The site on this acyl carrier protein from Actinomycetes posed a problem of mixed chemistry: a binder had to cover exposed aromatic and aliphatic side chains while also accommodating charged neighbours and a stretch of loop backbone.

The target sequence was: MRAIDYPRVLEEVEACWRDVAPTSAMTLAPHDNLFEGGADSFTFIRLVRSVEAACEVTLPLLEVFEDPQLATIARCVIEARRR

The starting design, a 68-residue minibinder, was: MSELKKAVMEYIEKLKKKVKETGGENSEVAIKILDLLEKGLKKIDDEDMIEELEPFLNRLVEQIKEAQ

Predicted structure:
């Protein structure tokens, strides 16, 4: 994974989180668990779809669900773009 | 419960049964995901939100098949 790409992609993922997050949700650090930070299942689905649309990728749902963090989504975006 | 919600709940249950019968390496993770989605679905009555779930489930099924 290239270090330069990660910060840019993480910013895009964070923007998507802000768009879908409920008003009661906390601002998340990149390694915070999304569900502990206020996401429910549907917030998570909407986040994934928003990231896929913004970044033009298809995310590996099993991997993202197993470790639901903004950092994980960003890494998955970078890996998906290589394909 | 709406007809759409009933149909999606039944779809999730069928998927859980199929995943358990298949039993591949990712079956335990897939069951956890399906349980989480089912719990979320039970809490909502918004039909537009429920409609968002169905295509997501279809994608999850495809990715489970690819991981087998």
């Amino acid at each position: 994974m290239r270090a330069i790409d990660y910060p840019r992609v993480l910013e895009e993922v964070e923007a998507c989180w802000r768009d879908v997050a409920p008003t009661s949700a906390m601002t998340l650090a990149p390694h915070d668990n999304l569900f502990e930070g206020g996401a429910d299942s549907f917030t998570f689905i909407r986040l994934v779809r928003s990231v896929e649309a913004a970044c033009e990728v298809t995310l590996p749902l099993l991997e993202v669900f197993e470790d639901p963090q903004l950092a994980t989504i960003a890494r998955c975006v970078i890996e998906a773009r290589r394909r | 419960m709406s007809e759409l919600k009933k149909a999606v709940m039944e779809y999730i249950e069928k998927l859980k049964k199929k995943v358990k019968e298949t039993g591949g390496e990712n079956s335990e993770v897939a069951i956890k995901i399906l349980d989480l989605l089912e719990k979320g679905l039970k809490k909502i009555d918004d039909e537009d939100m429920i409609e968002e779930l169905e295509p997501f489930l279809n994608r999850l099924v495809e990715q489970i098949k690819e991981a087998q």

All structures and effects on binding were computed, so they are plausible estimates and not measurements. The binder met the target mainly through its second and third helices. Each candidate was made from, and compared with, the best design up to that point, called the working design.

The first candidate changed binder Val29 to Ile, where valine only grazed target Leu62 and Glu66. The substitution was predicted to be neutral and was not kept. Isoleucine rested against Glu66, but binder Leu60 lost target Leu62, perhaps cancelling any gain.

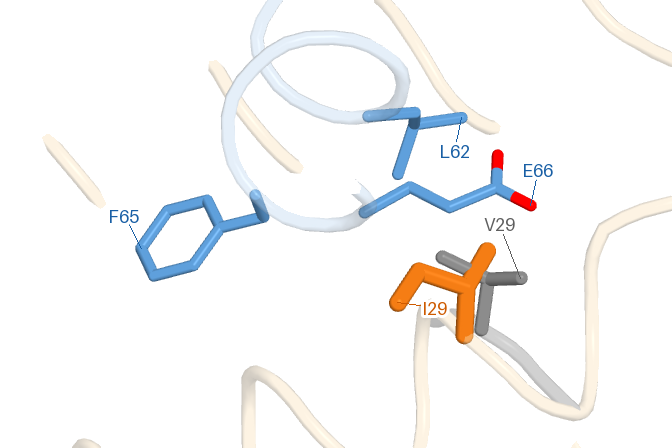
Binder Val29 to Ile, with the old side chain gray, the new one orange, and target Leu62, Phe65 and Glu66 blue. Throughout, dashed lines are the polar contacts of just the one model drawn; the discussion ignores those that don't recur across predictions.

Binder Gly40 to Ser added a side chain where glycine had scarcely reached target Ser41 and Phe42. Affinity was expected to be unchanged, and glycine stayed. Serine hydrogen-bonded to Ser41 and touched Phe42, possibly just repaying the cost of displacing water.

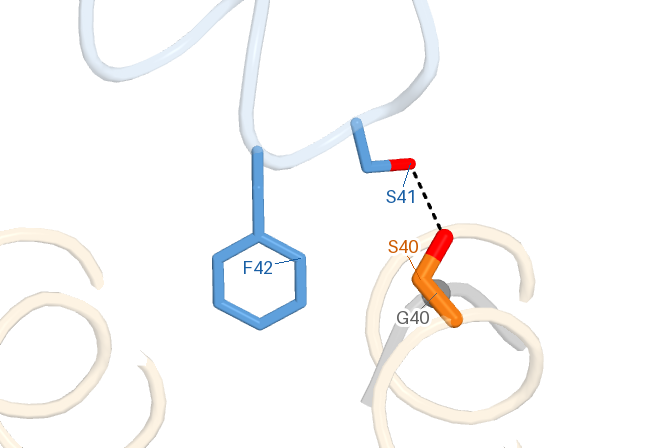
Binder Gly40 to Ser, with target Ser41 and Phe42.

Binder Met49 to Lys replaced a third-helix residue lying against target Phe42. It was predicted to be tolerated, without gain, and was not adopted. Lysine kept that contact, presumably through the hydrocarbon part of its side chain.

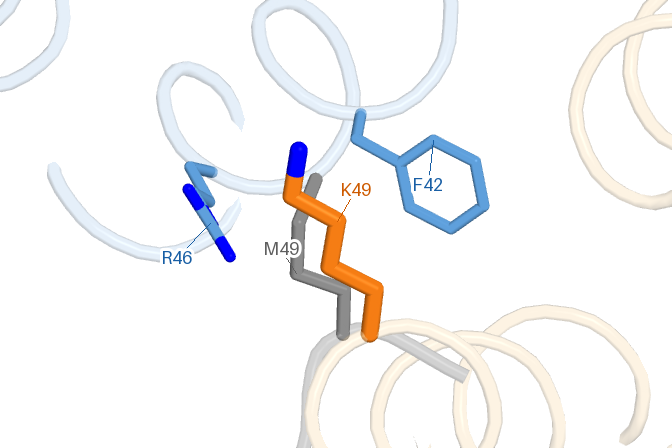
Binder Met49 to Lys, with target Phe42 and Arg46.

Binder Gln63 to Phe removed an amide that hydrogen-bonded to the backbone of target Leu59 and Leu61 and lay against Pro60 and Leu61. This was predicted to be severely damaging, and no reliable bound arrangement emerged. A phenyl ring cannot form those bonds, which probably anchored the helix to the target's loop.

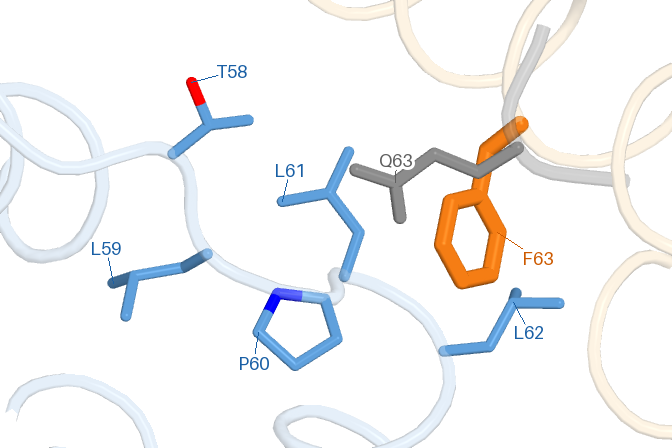
Binder Gln63 to Phe, with target Leu59, Pro60 and Leu61.

Binder Arg59 to Lys altered a residue that formed a salt bridge with target Glu52, bonded to the target Leu59 backbone and touched Leu61. The substitution was expected to enhance affinity greatly and entered the working design. Lysine gave up the backbone bond but lay along Glu52, keeping the salt bridge and the Leu61 contact. Binder Val29 gained target Leu62 and binder Phe56 gained target Val48, although binder Ile64 lost Leu62. The smaller cation may have let the helices settle more favorably.

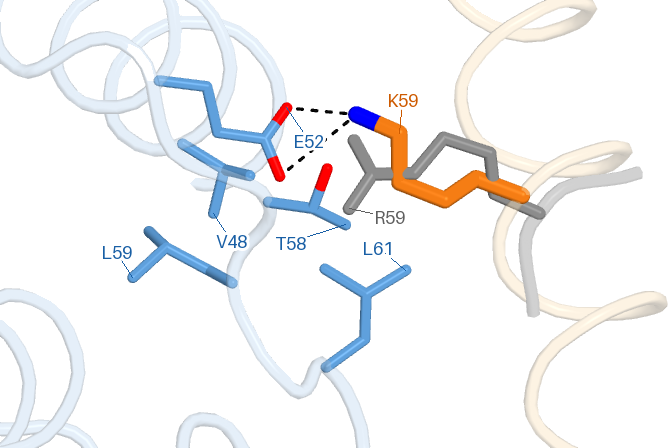
Binder Arg59 to Lys, with target Val48, Glu52, Leu59 and Leu61.

Binder Leu53 to Phe enlarged a side chain touching target Phe42 and Ile45. Predicted to be beneficial, it was carried forward. The ring contacted only Ile45, while binder Glu52 picked up target Phe42, binder Ile44 lost it, and binder Leu36 lost its backbone bond to target Ser41. These exchanges did not clearly explain the gain.

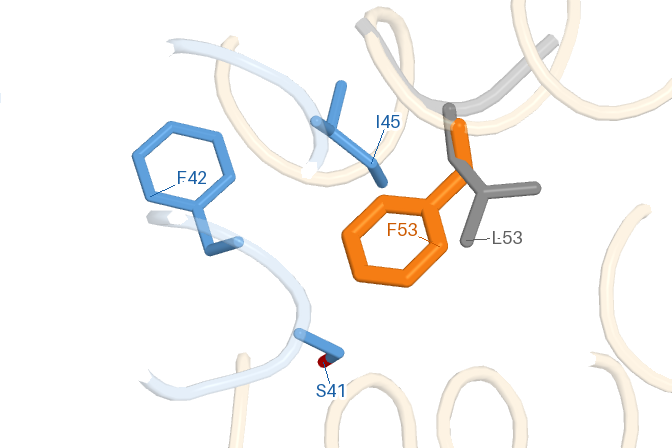
Binder Leu53 to Phe, with target Ser41, Phe42 and Ile45.

The next candidate combined binder Ala30 to Val, Ile33 to Arg and Ala67 to Glu. Both alanines had skimmed target Leu62, while isoleucine covered Leu62 and Phe65. The set was expected to hurt badly. Val30 reached Leu62 and Glu67 remained peripheral, but Arg33 left Leu62, touching Phe65 and bonding to its backbone. Charge on a hydrophobic patch was a plausible cause, though not isolated.

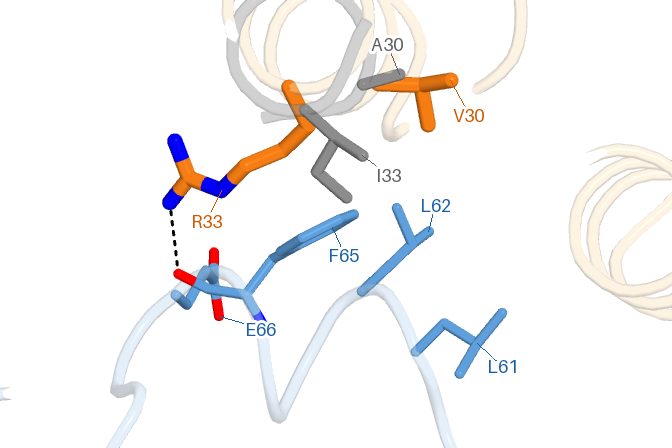
Binder Ile33 to Arg and Ala30 to Val, with target Leu62 and Phe65.

Binder Ile33 to Leu, Met49 to Lys and Glu51 to Lys came together. Isoleucine had touched target Leu62 and Phe65, methionine target Phe42, and glutamate nothing consistently. The combination was predicted to be advantageous and became the working design. Leu33 added target Phe44, Lys49 held Phe42, Lys51 found no steady partner, and binder Ala30 gained Leu62. Fuller hydrophobic coverage may have helped, but this candidate alone could not assign the credit.

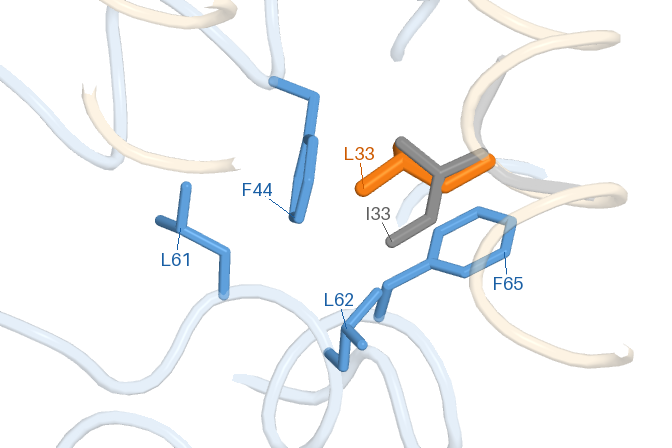
Binder Ile33 to Leu, with target Phe44, Leu62 and Phe65.

Binder Leu33 to Arg, Leu37 to Phe and Lys49 to Arg replaced, respectively, the partners of the target's Phe44, Leu62 and Phe65 cluster, of Ile45 and of Phe42. Together they were expected to reduce affinity sharply. The complex could not be modelled with confidence, so arginine at position 33 remained only a suspect.

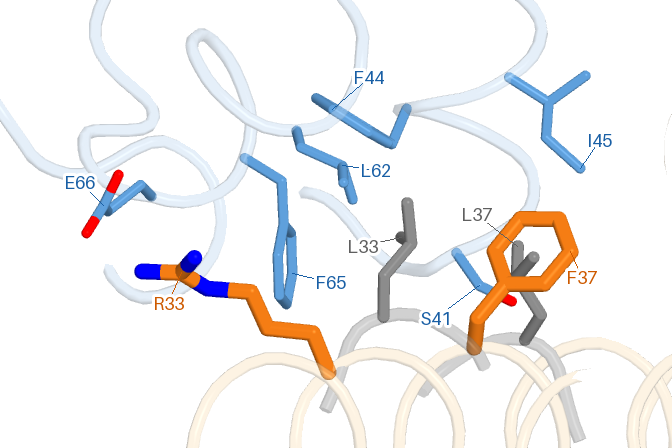
Binder Leu33 to Arg and Leu37 to Phe, overlaid on the working design's pose, with target Phe44, Ile45, Leu62 and Phe65.

Binder Leu33 to Ile reverted only the residue touching target Phe44, Leu62 and Phe65. The reversion was predicted to be deleterious. Isoleucine lost Phe44, and binder Ala30 lost Leu62, suggesting that leucine, branched farther from the backbone, fitted this cluster better and had contributed to the earlier gain.

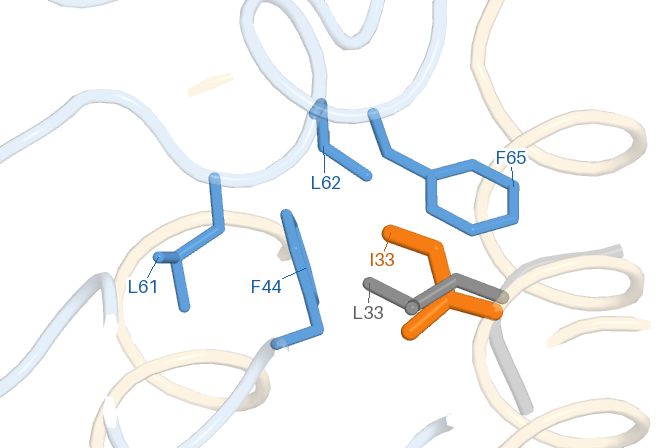
Binder Leu33 to Ile, with target Phe44, Leu62 and Phe65.

Binder Lys59 to Phe exchanged the cation that paired with target Glu52 and touched Leu61 for a ring. This was expected to hurt severely. No dependable binding geometry was found, consistent with a need for positive charge opposite the carboxylate.

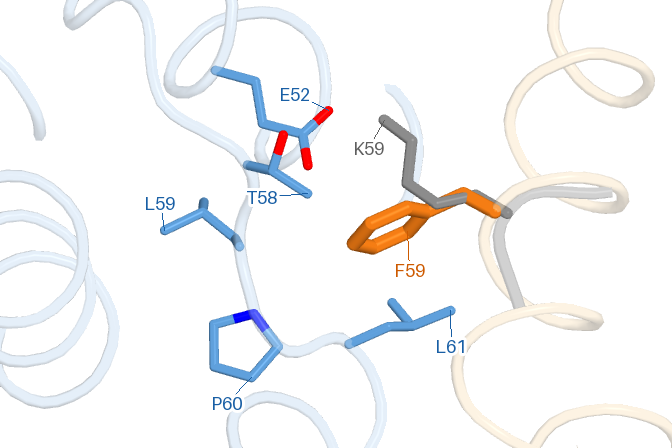
Binder Lys59 to Phe, with target Glu52, Thr58 and Leu61.

Binder Val29 to Thr placed a hydroxyl where valine met target Leu62 and Glu66. It was predicted to be neutral, so valine remained. The similarly shaped threonine kept both contacts and hydrogen-bonded to Glu66, a bond perhaps too exposed to water to matter.

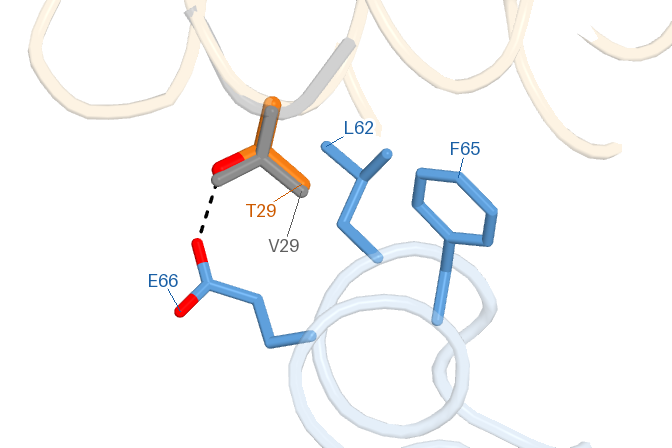
Binder Val29 to Thr, with target Leu62, Phe65 and Glu66.

Binder Phe56 to Tyr modified the ring seated among target Phe44, Ile45, Val48 and Leu61. The substitution was expected to reduce affinity. Both Tyr56 and binder Leu33 lost Phe44, although binder Val29 gained target Phe65. The hydroxyl probably sat poorly in these nonpolar surroundings.

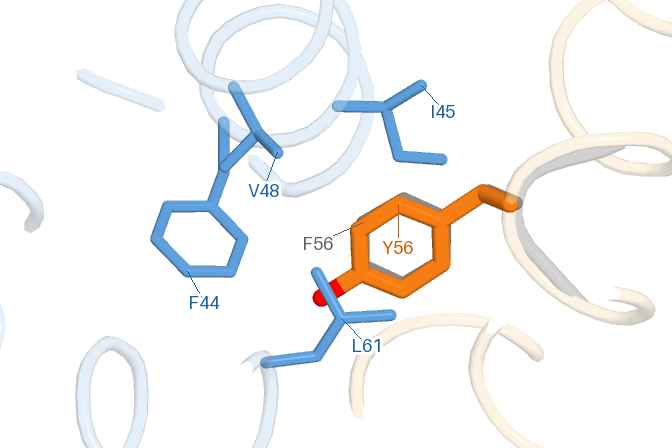
Binder Phe56 to Tyr, with target Phe44, Ile45, Val48 and Leu61.

Another candidate carried binder Leu33 to Trp, Leu36 to Phe and Lys59 to His. Leu33 had touched target Phe44, Leu62 and Phe65; Leu36, target Phe35, Ser41 and Phe65; and Lys59, target Glu52 and Leu61. The trio was predicted to be strongly deleterious. Trp33 retained only Phe65, Phe36 traded Phe65 for target Asp40 and a backbone bond to Ser41, and His59 replaced the salt bridge with a hydrogen bond. Binder Glu52 also lost its pairing with target Arg49. Excess bulk and lost ion pairs could both have contributed.

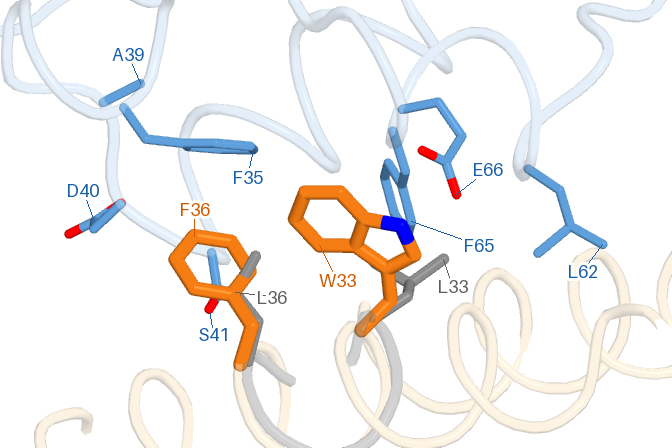
Binder Leu36 to Phe and Leu33 to Trp, with target Phe35, Asp40, Ser41 and Phe65.

Binder Val29 to Tyr enlarged the residue beside target Leu62 and Glu66. The ring was predicted to be tolerated but brought no advantage and was dropped. It kept Glu66 and swapped Leu62 for target Phe65, suggesting a roomy edge position.

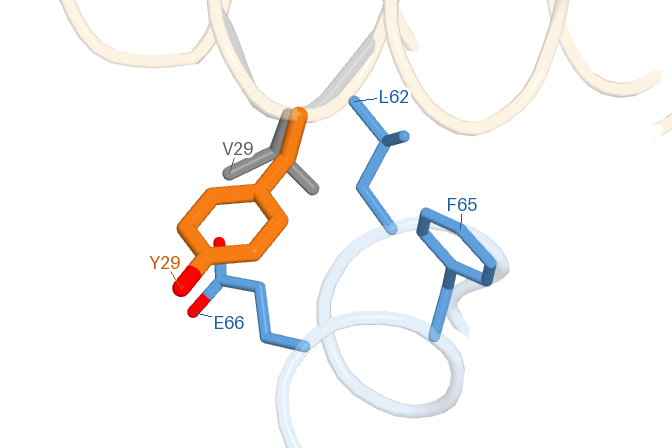
Binder Val29 to Tyr, with target Leu62, Phe65 and Glu66.

Binder Gly40 to Asp, Phe53 to Leu and Lys59 to Phe altered residues that had, in turn, grazed target Ser41, touched Ile45, and engaged Glu52 and Leu61. This candidate was predicted to be highly damaging. Asp40 bonded to Ser41 but approached the target's own Asp40, Leu53 moved to target Phe42, and Phe59 lay against target Glu52, Thr58 and Leu61 without a salt bridge. The missing cation probably mattered, given the earlier result for Phe59 alone, and repulsion between the aspartates may have added to it.

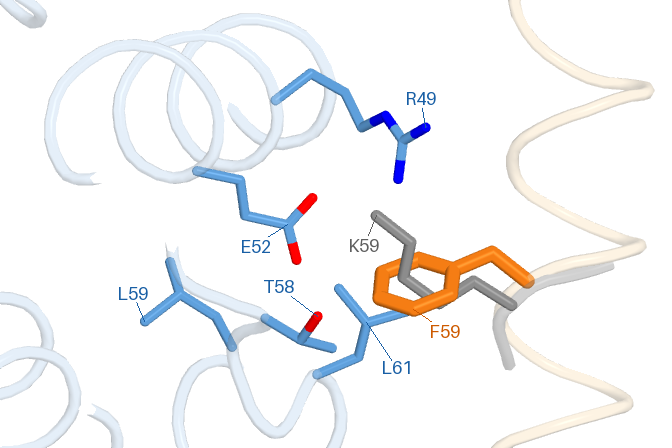
Binder Lys59 to Phe, with target Arg49, Glu52, Thr58 and Leu61.

Binder Leu33 to Met, Gly40 to Asn and Phe53 to Thr were made together. Leucine had covered target Phe44, Leu62 and Phe65, glycine had brushed Ser41, and phenylalanine had met Ile45. The net effect was predicted to be neutral, and the working design stood. Met33 exchanged Phe44 for target Leu61, Asn40 bonded to Ser41 and touched target Phe42, and Thr53 made little contact. Gains around position 40 may have offset the lost packing.

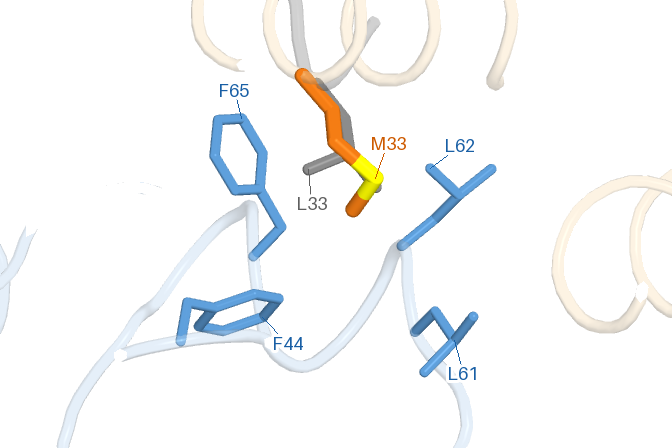
Binder Leu33 to Met, with target Phe44, Leu61, Leu62 and Phe65.

Binder Leu41 to Phe changed a second-helix residue that hardly reached target Ser41. It was expected to reduce affinity greatly. The ring had no consistent target partner, while binder Leu33 lost target Phe44 and binder Phe53 and Gln63 gained target Phe42 and Leu61, respectively. These shifts explained little, and the binder's own packing may have been disturbed.

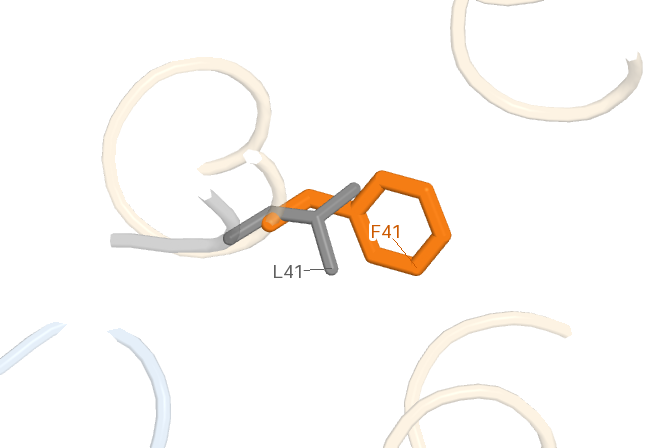
Binder Leu41 to Phe, with no target residue near enough to draw.

The best design overall carried Ile33 to Leu, Met49 to Lys, Glu51 to Lys, Leu53 to Phe and Arg59 to Lys, which together were expected to enhance affinity greatly over the start.

Its sequence was: MSELKKAVMEYIEKLKKKVKETGGENSEVAIKLLDLLEKGLKKIDDEDKIKEFEPFLNKLVEQIKEAQ

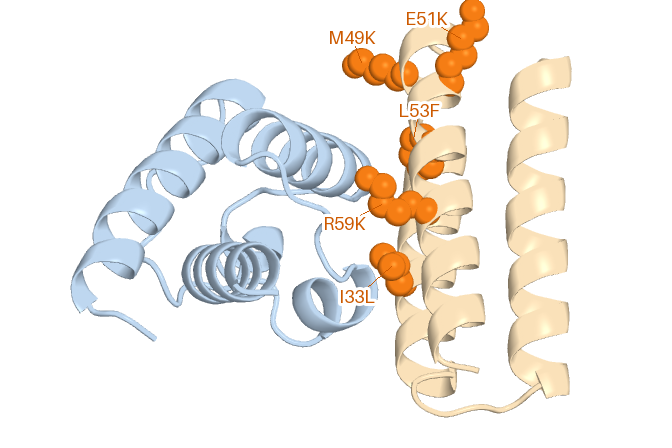
The final complex, with the target pale blue, the binder pale orange and the side chains that differ from the start as orange spheres.

For this target, the predictions favored a closely fitted hydrophobic centre flanked by polar anchors. At the centre, binder Phe56 and Leu33 both reached target Phe44 and were preferred over tyrosine and isoleucine, respectively. Binder Leu36, Leu37 and Leu60 extended the nonpolar face, as did Phe53, although one combination tolerated its loss. The anchors were binder Lys59, a slender cation opposite target Glu52, and binder Gln63, an amide bonded to the target's loop backbone. Binder Glu52 also paired with target Arg49 but was never varied, while binder positions 29 and 49 accepted the single substitutions tried.

The predictions disfavored phenylalanine at binder positions 41, 59 and 63 and, less certainly because they appeared only in combinations, arginine or tryptophan at 33 and an acid at 40. Extra hydrogen bonds at the rim brought no predicted gain on their own.